Target, the organic solvent tolerance-like N-terminal domain-containing protein from Flavobacterium (possibly one domain of it): MVETHHKTVFKIKLTFMLLITFLLKSNLYCQSLDRIKEVDTVYVFFDKSITNTHKEYQANPQKSIFYENYITYSFNIIKRNAIFFLSNTYKNTDNMREGIKNDERIEKKIFLKKNKDIILDYDFFERNGFKSTFNLLYKKTIYVIDKDEIKGKKIKVKQVDMACFDCFEE

Starting minibinder, 74 residues: MDKKERSASLAAFLLVSMADKLTEEEIEDIFNNFNPEELKIMIKFVKEAYPPDNETAKMAISILEKVLKEKEAQ

Predicted structure:
Amino acid sequence: MVETHHKTVFKIKLTFMLLITFLLKSNLYCQSLDRIKEVDTVYVFFDKSITNTHKEYQANPQKSIFYENYITYSFNIIKRNAIFFLSNTYKNTDNMREGIKNDERIEKKIFLKKNKDIILDYDFFERNGFKSTFNLLYKKTIYVIDKDEIKGKKIKVKQVDMACFDCFEE
Amino acid sequence: MDKKERSASLAAFLLVSMADKLTEEEIEDIFNNFNPEELKIMIKFVKEAYPPDNETAKMAISILEKVLKEKEAQ
């Protein structure tokens, strides 16, 4: 009786601790999503060393009038719901569409600490689902912060467009 | 241009730019992920964004129009 009761009380306490940990993670997760839903602008920190990420520099390979030289950043590259971010320098055209002009600015590295609640990364997309995160974000103003472009105490913040081949919800 | 149009147009741009690495079946499968409104955006974008003699763009338009026609027949 005593040993059986002690083992049962221990299992209940362990289960309760695991439940509390899960609830705390769930609450933090919901709080982060709520913050992201509130804002019109988000930042995506890109680290090419993370598995399933990719960065590619391209010179207008198909002679499109919208993009000449660009960097494509990708998350989840080996899956159908891979997410692409395109940074581009647009040249003037006389067509009926406005060109896509990427805003680009330099910030101090402290920007990363001050804005940590709206700076997302690959792990955020993976935890929340790539399709769900795409649909949360694609209507917002989105910037990429490329780890490779950090120089000393300065970072480059580049506006991007977001695309996915299998993400739009009905 | 609204954000959905920008995103759908960008998807078409990226697919045309990588089309030499994909089969026509793979391209068709990707286009099947889009609804008729999005497919119309993509068709308009590719027609406007590429020279009319671009063979890759012509192939993409052909597949887009096939997929759109099939979805509108359902």
């Amino acid at each position: 009786m005593v040993e059986t009761h002690h083992k049962t009380v221990f299992k209940i306490k362990l289960t309760f601790m695991l439940l509390i940990t899960f609830l705390l993670k769930s609450n933090l997760y919901c709080q982060s999503l709520d913050r992201i839903k509130e804002v019109d602008t988000v930042y995506v920190f890109f680290d090419k060393s993370i598995t399933n990420t990719h960065k590619e520099y391209q010179a207008n390979p198909q002679k499109s009038i919208f993009y000449e030289n660009y960097i494509t950043y990708s998350f989840n590259i080996i899956k159908r719901n891979a997410i692409f971010f395109l940074s581009n320098t647009y040249k003037n055209t006389d067509n009926m569409r406005e060109g896509i002009k990427n805003d680009e600015r330099i910030e101090k590295k402290i920007f990363l600490k001050k804005n940590k609640d709206i700076i997302l990364d690959y792990d955020f997309f993976e935890r929340n689902g790539f399709k769900s995160t795409f649909n949360l974000l694609y209507k917002k103003t989105i910037y990429v912060i490329d780890k490779d472009e950090i120089k000393g105490k300065k970072i480059k913040v580049k506006q991007v467009d977001m695309a996915c081949f299998d993400c739009f919800e009905e | 241009m609204d954000k959905k149009e920008r995103s759908a147009s960008l998807a078409a741009f990226l697919l045309v730019s990588m089309a030499d690495k994909l089969t026509e079946e793979e391209i068709e499968d990707i286009f099947n992920n889009f609804n008729p409104e999005e497919l119309k955006i993509m068709i308009k974008f590719v027609k406007e964004a590429y020279p009319p003699d671009n063979e890759t763009a012509k192939m993409a338009i052909s597949i887009l129009e096939k997929v759109l026609k099939e979805k509108e027949a359902q």

No laboratory measurement stands behind anything below: the structures and the binding outcomes are all computed predictions.

## Variant 1: positions 4, 18 and 38

The starting design is the first running best. This variant changes K to E at position 4 and M to R at position 18, both in helix 1, and E to H at position 38 in helix 3. K4 lies against the target's Y138 and F168, M18 against F165, and E38 against F168.

Now, when it comes to these three substitutions, predicted binding stays where it was, and the running best is unchanged. E4 keeps Y138 but loses F168, H38 stays on F168, and R18 trades F165 for a salt bridge with the target's E56. Perhaps the new charge pair offsets the lost packing.

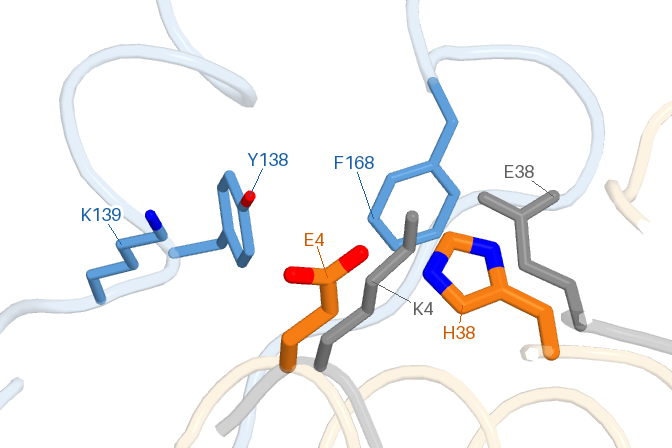
K4E and E38H beside the target's Y138, K139 and F168, with old side chains gray, new ones orange and target residues blue. Dashes in these pictures mark polar contacts in a single prediction; the discussion ignores those that don't recur across predictions.

## Variant 2: positions 6, 51 and 54

Here R becomes Y at position 6 in helix 1, P becomes M at position 51, and N becomes Y at position 54, the last two in a loop. R6 forms a salt bridge with the target's D161. P51 only grazes K63, while N54's side chain hydrogen-bonds to the backbone of Q62.

Relative to the running best, this set is likely to be strongly detrimental to binding the target, so none of it is kept. The model settles on no reliable pose, which leaves no new contacts to read. Tyrosine cannot replace arginine's charge opposite D161, a plausible part of the cost.

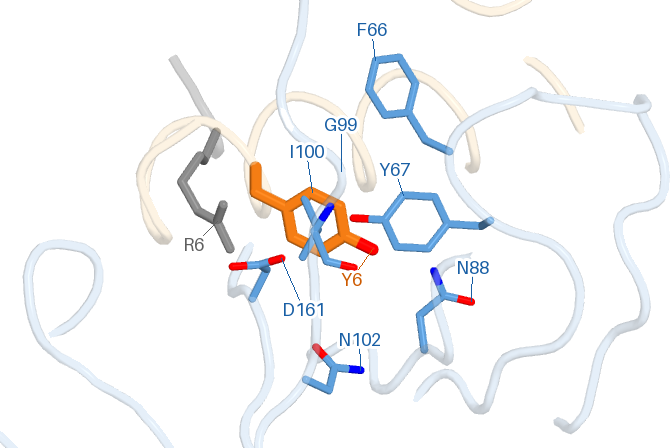
R6Y laid onto the earlier design's pose, near the target's I100, N102 and D161.

## Variant 3: positions 8, 17 and 48

The substitutions are A to L at position 8 and S to E at position 17, both in helix 1, and E to K at position 48 in helix 3. All three old residues make only marginal contact: A8 with the target's F168, S17 with P61, Q62 and Y70, and E48 with I65.

Together they are predicted to make binding stronger, and all three carry forward. L8 now packs against F168, E17 covers Q62 and hydrogen-bonds to Y70, and K48 rests on F66. The unchanged K21 also gains a salt bridge with E56, though E38 lets go of F168. Larger side chains probably fill space the old ones left open, but nothing here separates their shares.

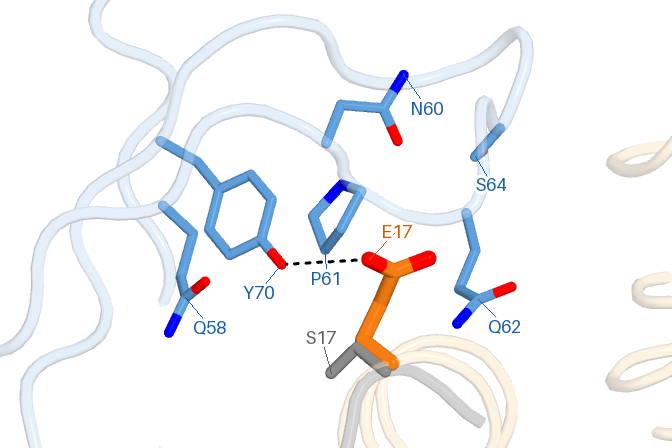
S17E near the target's P61, Q62 and Y70.

## Variant 4: positions 17, 48 and 56

Now E becomes G at position 17, K becomes E at position 48, and T becomes V at position 56 in helix 4. E17 and K48 make the contacts just described; T56 packs on the target's Q62 and hydrogen-bonds to it.

Consider this trio, which is predicted to leave binding about level; the running best stays. G17 barely reaches P61 and Q62, and K21 loses E56. E48 still covers F66 and adds a salt bridge with R97, while V56 keeps its packing without the hydrogen bond. With L8 still in place, the result hints that E17 and K48 may not be essential to the previous gain, though V56 could be compensating.

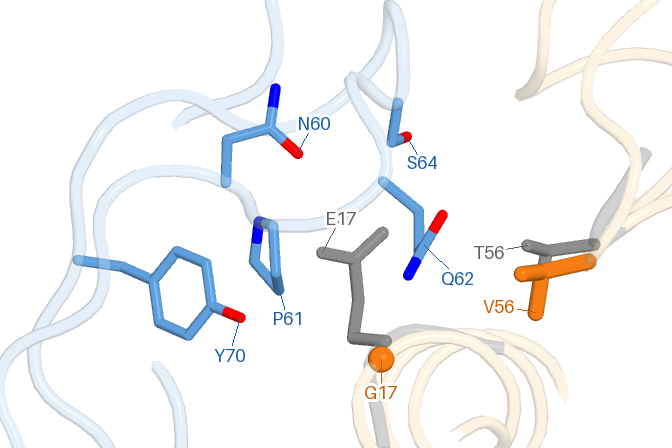
E17G and T56V around the target's P61, Q62 and Y70.

## Variant 5: positions 4, 7 and 13

All three substitutions sit in helix 1: K to E at position 4, S to I at position 7, and F to M at position 13. K4 packs on the target's Y138 and F168, S7's side chain hydrogen-bonds to the backbone of M162, and F13 lies among S64, Y67, Y70 and L86.

Now, when it comes to this combination, predicted binding gets worse, and the running best stands. E4 hydrogen-bonds to Y138, and I7 finds F134, Y138 and F168. M13, however, holds only S64 and Y67, and the unchanged L10 loses L86, M162 and A163. Losing the aromatic ring at position 13 is a likely contributor.

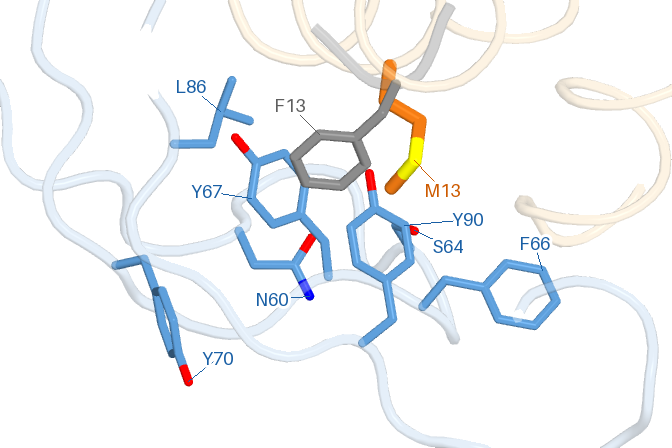
F13M near the target's S64, Y67, Y70 and L86.

## Variant 6: positions 6, 17 and 38

This set changes R to K at position 6, E to D at position 17, and E to K at position 38. R6 packs on the target's I100 and pairs with D161, E17 touches Q62 and Y70, and E38 just brushes F168.

Relative to the running best, it is likely to be heavily detrimental to binding the target and is dropped. K6 keeps the salt bridge with D161 and adds Y90, D17 reaches only P61, and K38 pairs with E170. Yet S7 loses the M162 backbone, and L10 loses L86 and M162. Those losses may outweigh the added charge pair; a positive charge at position 6 is evidently not sufficient by itself.

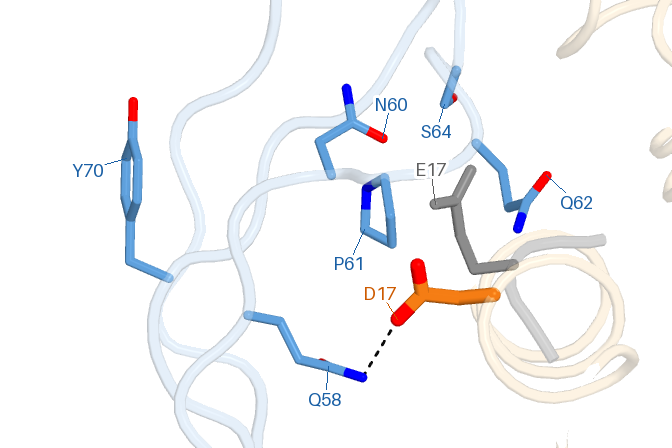
E17D near the target's P61, Q62 and Y70.

## Variant 7: positions 17, 49 and 56

The changes are E to G at position 17, A to E at position 49 in helix 3, and T to I at position 56. E17 and T56 both contact the target's Q62, and E17 also bonds to Y70. A49 packs on F66 and shares a backbone-to-backbone hydrogen bond with I65.

These substitutions are predicted to make binding no different, and the running best remains. E49 preserves both of A49's contacts, I56 still covers Q62, and G17 only skims P61 and Q62. F13 loses S64, F45 loses F66 and K21 loses E56, while P51 gains I65. The bond at position 49 probably survives because it belongs to the backbone, not the side chain.

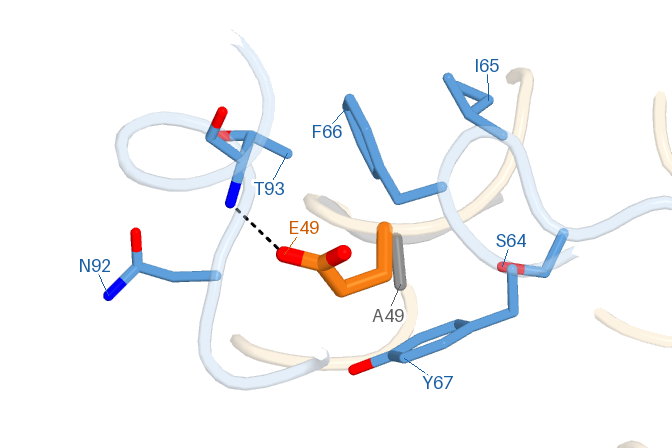
A49E near the target's I65 and F66.

## Variant 8: positions 3, 6 and 14

Three more helix 1 positions change: K to R at position 3, R to N at position 6, and L to S at position 14. K3 packs on the target's K139, R6 on I100 with its salt bridge to D161, and L14 on F84 and F165.

Consider this set, which is predicted to worsen binding, so the running best holds. R3 gains contacts with K140 and T141, including hydrogen bonds, and S14 still touches both phenylalanines. N6, though, barely meets D161. An uncharged side chain cannot form that salt bridge, and serine is a smaller, more polar partner for phenylalanine than leucine; either could contribute.

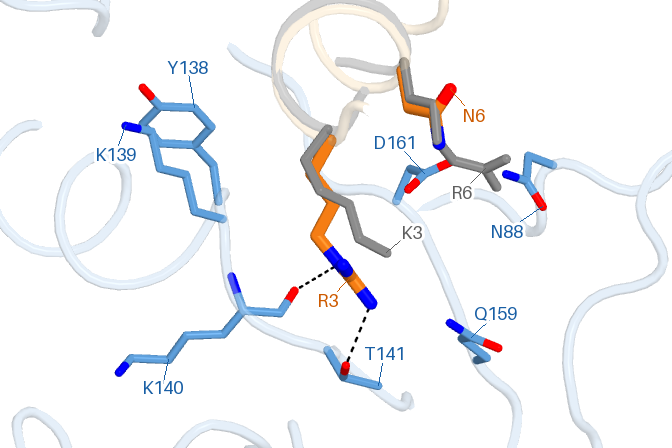
K3R and R6N near the target's K139, K140, T141 and D161.

## Variant 9: positions 10, 17 and 38

Here L becomes Y at position 10 in helix 1, E becomes R at position 17, and E becomes R at position 38. L10 packs on the target's L86, D161, M162 and A163. E17 touches Q62 and Y70, and E38 barely meets F168.

Now, when it comes to these substitutions, predicted binding gets far worse, and none is kept. No dependable pose emerges, so the replacement contacts are unknown. Tyrosine is bulkier and more polar than leucine, which may suit the greasy surroundings of position 10 poorly.

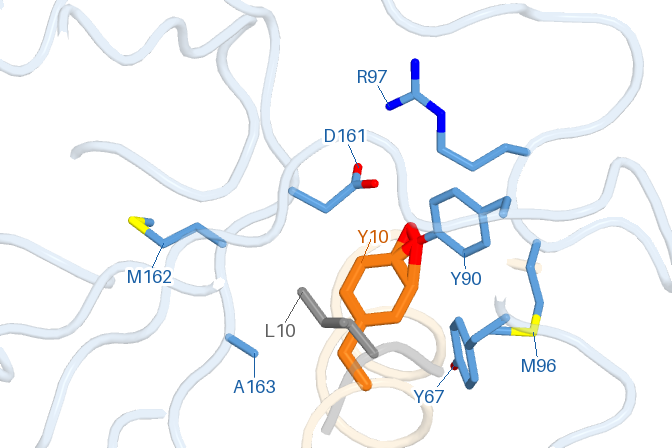
L10Y near the target's D161, M162 and A163.

## Variant 10: positions 7, 38 and 50

The variant carries S to I at position 7, E to L at position 38, and Y to S at position 50 in a loop. S7 bonds to the backbone of the target's M162, E38 grazes F168, and Y50 packs on Q62, K63 and S64.

Relative to the running best, the trio is likely to be severely detrimental to binding the target, and it is set aside. Again the model gives no trustworthy pose. Isoleucine cannot make serine's side-chain hydrogen bond, and serine offers less surface than tyrosine, but the two effects cannot be told apart.

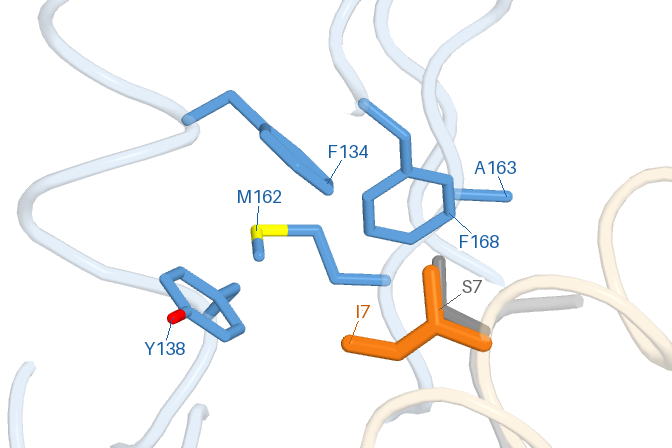
S7I near the target's F134, Y138, M162 and F168.

## Variant 11: positions 14, 18 and 33

L becomes Y at position 14, M becomes I at position 18, and N becomes I at position 33 in helix 2. L14 packs on the target's F84 and F165, and M18 on F165. N33 packs on D166, and its side chain hydrogen-bonds to the backbone of F165.

The set is predicted to make binding weaker, so the running best is unchanged. Y14 moves to T72 and F84, I18 has no lasting contact, and I33 packs on F165 and D166 but cannot hydrogen-bond through its side chain. The looser hold on F165 is a reasonable suspect.

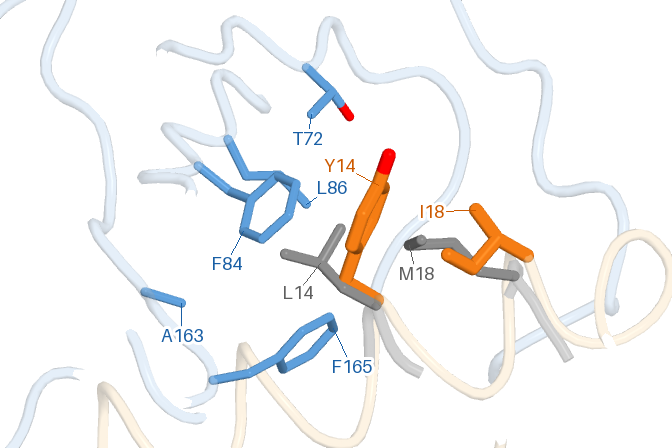
L14Y and M18I near the target's T72, F84 and F165.

## Variant 12: positions 3, 16 and 34

The substitutions are K to D at position 3 and V to S at position 16, both in helix 1, and F to L at position 34 in a loop. The old residues pack on the target's K139, Q62 and F165, respectively.

Consider this combination, which is predicted to worsen binding greatly; nothing carries forward. The whole pose shifts. D3 touches Y138 and K139, S16 hardly reaches Q62, and L34 meets D166 instead of F165, while L10 and F13 both lose L86. A negative charge near K139 should be agreeable, so the lost phenylalanine ring at position 34 is a likelier problem.

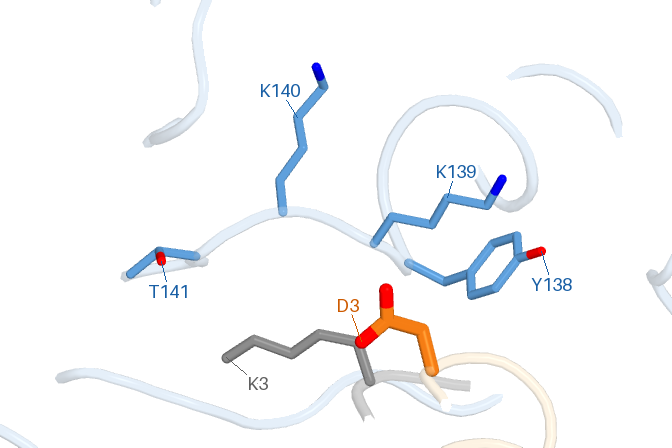
K3D near the target's Y138, K139 and K140.

## Variant 13: positions 3, 13 and 38

This time K becomes M at position 3, F becomes M at position 13, and E becomes R at position 38. K3 packs on the target's K139, F13 on S64, Y67, Y70 and L86, and E38 scarcely contacts F168.

Now, when it comes to this set, predicted binding gets much worse, and the running best stays. R38 gains plenty: packing on F168, hydrogen bonds to the backbone of F168 and E169, and a salt bridge with E170. M3 adds Y138. But M13 again loses Y70 and L86, and L10 again loses L86, M162 and A163. The repeated pattern suggests that methionine is a poor stand-in for phenylalanine here.

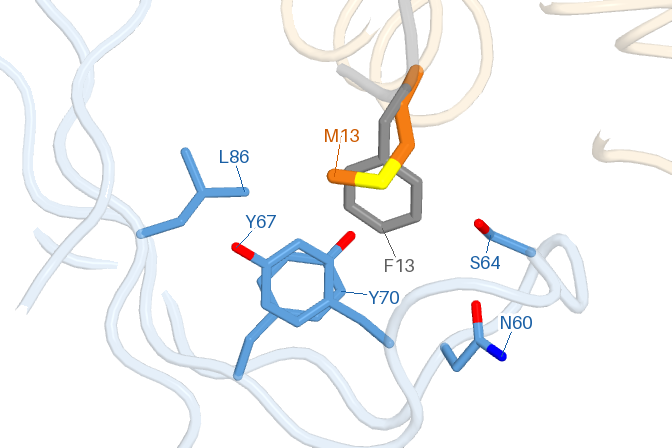
F13M near the target's S64, Y67, Y70 and L86.

## Variant 14: positions 3, 33 and 34

K changes to V at position 3, N to Y at position 33, and F to L at position 34. K3 packs on the target's K139, N33 holds the F165 backbone and touches D166, and F34 packs on F165.

Relative to the running best, these changes are likely to be very detrimental to binding the target, and they are discarded. The model finds no pose firm enough to interpret. Two of the three alter the hold on F165, where the loss of an aromatic ring may again hurt.

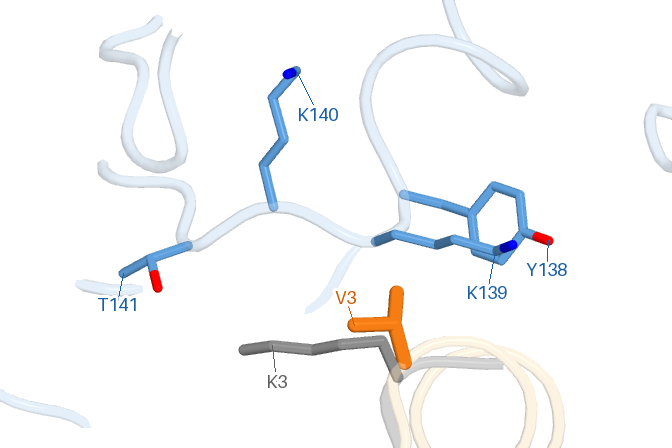
K3V laid onto the earlier design's pose, near the target's Y138, K139 and K140.

## Variant 15: positions 6, 11 and 48

The changes are R to L at position 6, A to M at position 11 in helix 1, and K to Y at position 48. R6 packs on the target's I100 and pairs with D161, A11 packs on F165, and K48 covers F66.

Together they are predicted to make binding far weaker, leaving the running best in place. M11 spreads over A163, C164, F165 and F168, but L6 barely meets D161, Y48 only skims I65 and M96, and L10 loses M162. Leucine cannot pair with D161's charge, and the extra packing at position 11 does not appear to make up for it.

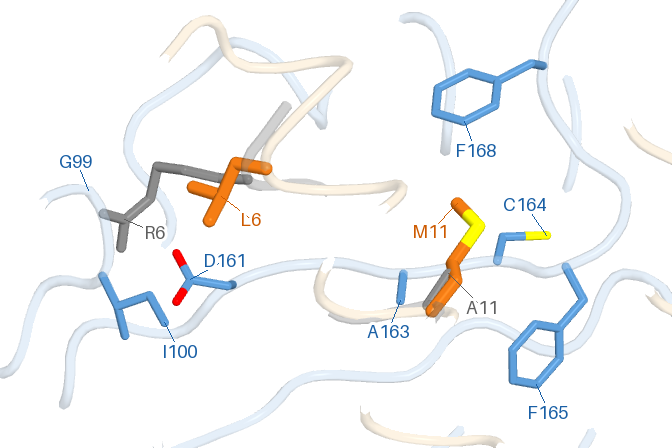
A11M and R6L near the target's I100, D161, F165 and F168.

## Variant 16: positions 15, 18 and 22

L becomes V at position 15 and M becomes R at position 18, both in helix 1, while L becomes Y at position 22 in the following loop. L15 and M18 pack on the target's F165; L22 has no steady contact.

Consider these substitutions, which are predicted to improve binding; all three are kept. V15 stays on F165, R18 forms a salt bridge with E56 and packs on F84, and Y22 now packs on F165. The charge pair and the added aromatic contact plausibly help, though their shares remain unknown.

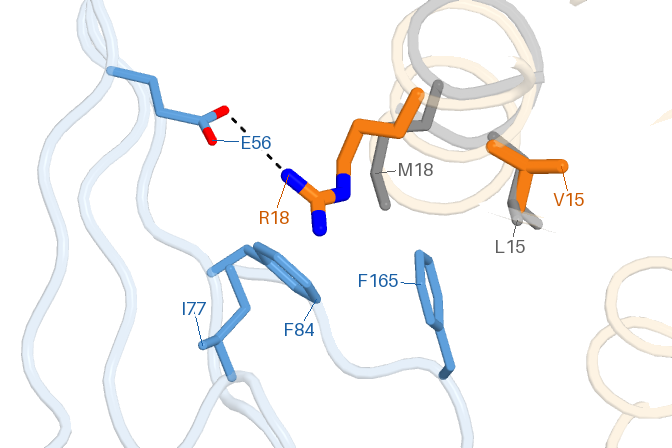
M18R and L15V near the target's E56, F84 and F165.

## The overall best

The sixteenth variant finishes as the overall best, predicted to bind better than the start. It combines L8, V15, E17, R18, Y22 and K48.

Final design: MDKKERSLSLAAFLVVERADKYTEEEIEDIFNNFNPEELKIMIKFVKKAYPPDNETAKMAISILEKVLKEKEAQ

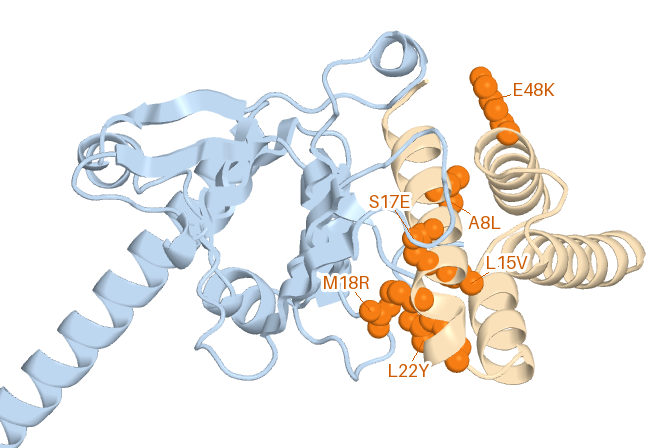
The whole final complex, with the target pale blue, the binder pale orange and the side chains that differ from the start shown as orange spheres.

## What this target wants from a binder

The predictions favor a greasy helix 1 with charges at its edges. Leucine at positions 10 and 14 and phenylalanine at position 13 cover the target's L86, F84, Y70 and F165, and every set that replaces one of them is predicted to do worse. Leucine at position 8 and tyrosine at position 22 add contacts with F168 and F165, but both arrived in company.

Arginine at position 6 suits D161, and all four replacements tried there sit in losing sets, even lysine. Arginine at position 18 can pair with E56, though it appears in one level set and one improved one. Keep lysine at position 3, serine at position 7, asparagine at position 33 and phenylalanine at position 34: changes there appear only in losing sets, never alone.

Positions 17, 49 and 56 look more forgiving, since glycine at 17, glutamate at 49, and valine or isoleucine at 56 all appear in sets that hold level. Above all, avoid giving up the ring at position 13 or the charge at position 6, and do not count new contacts as proof of progress: several losing variants gain them too.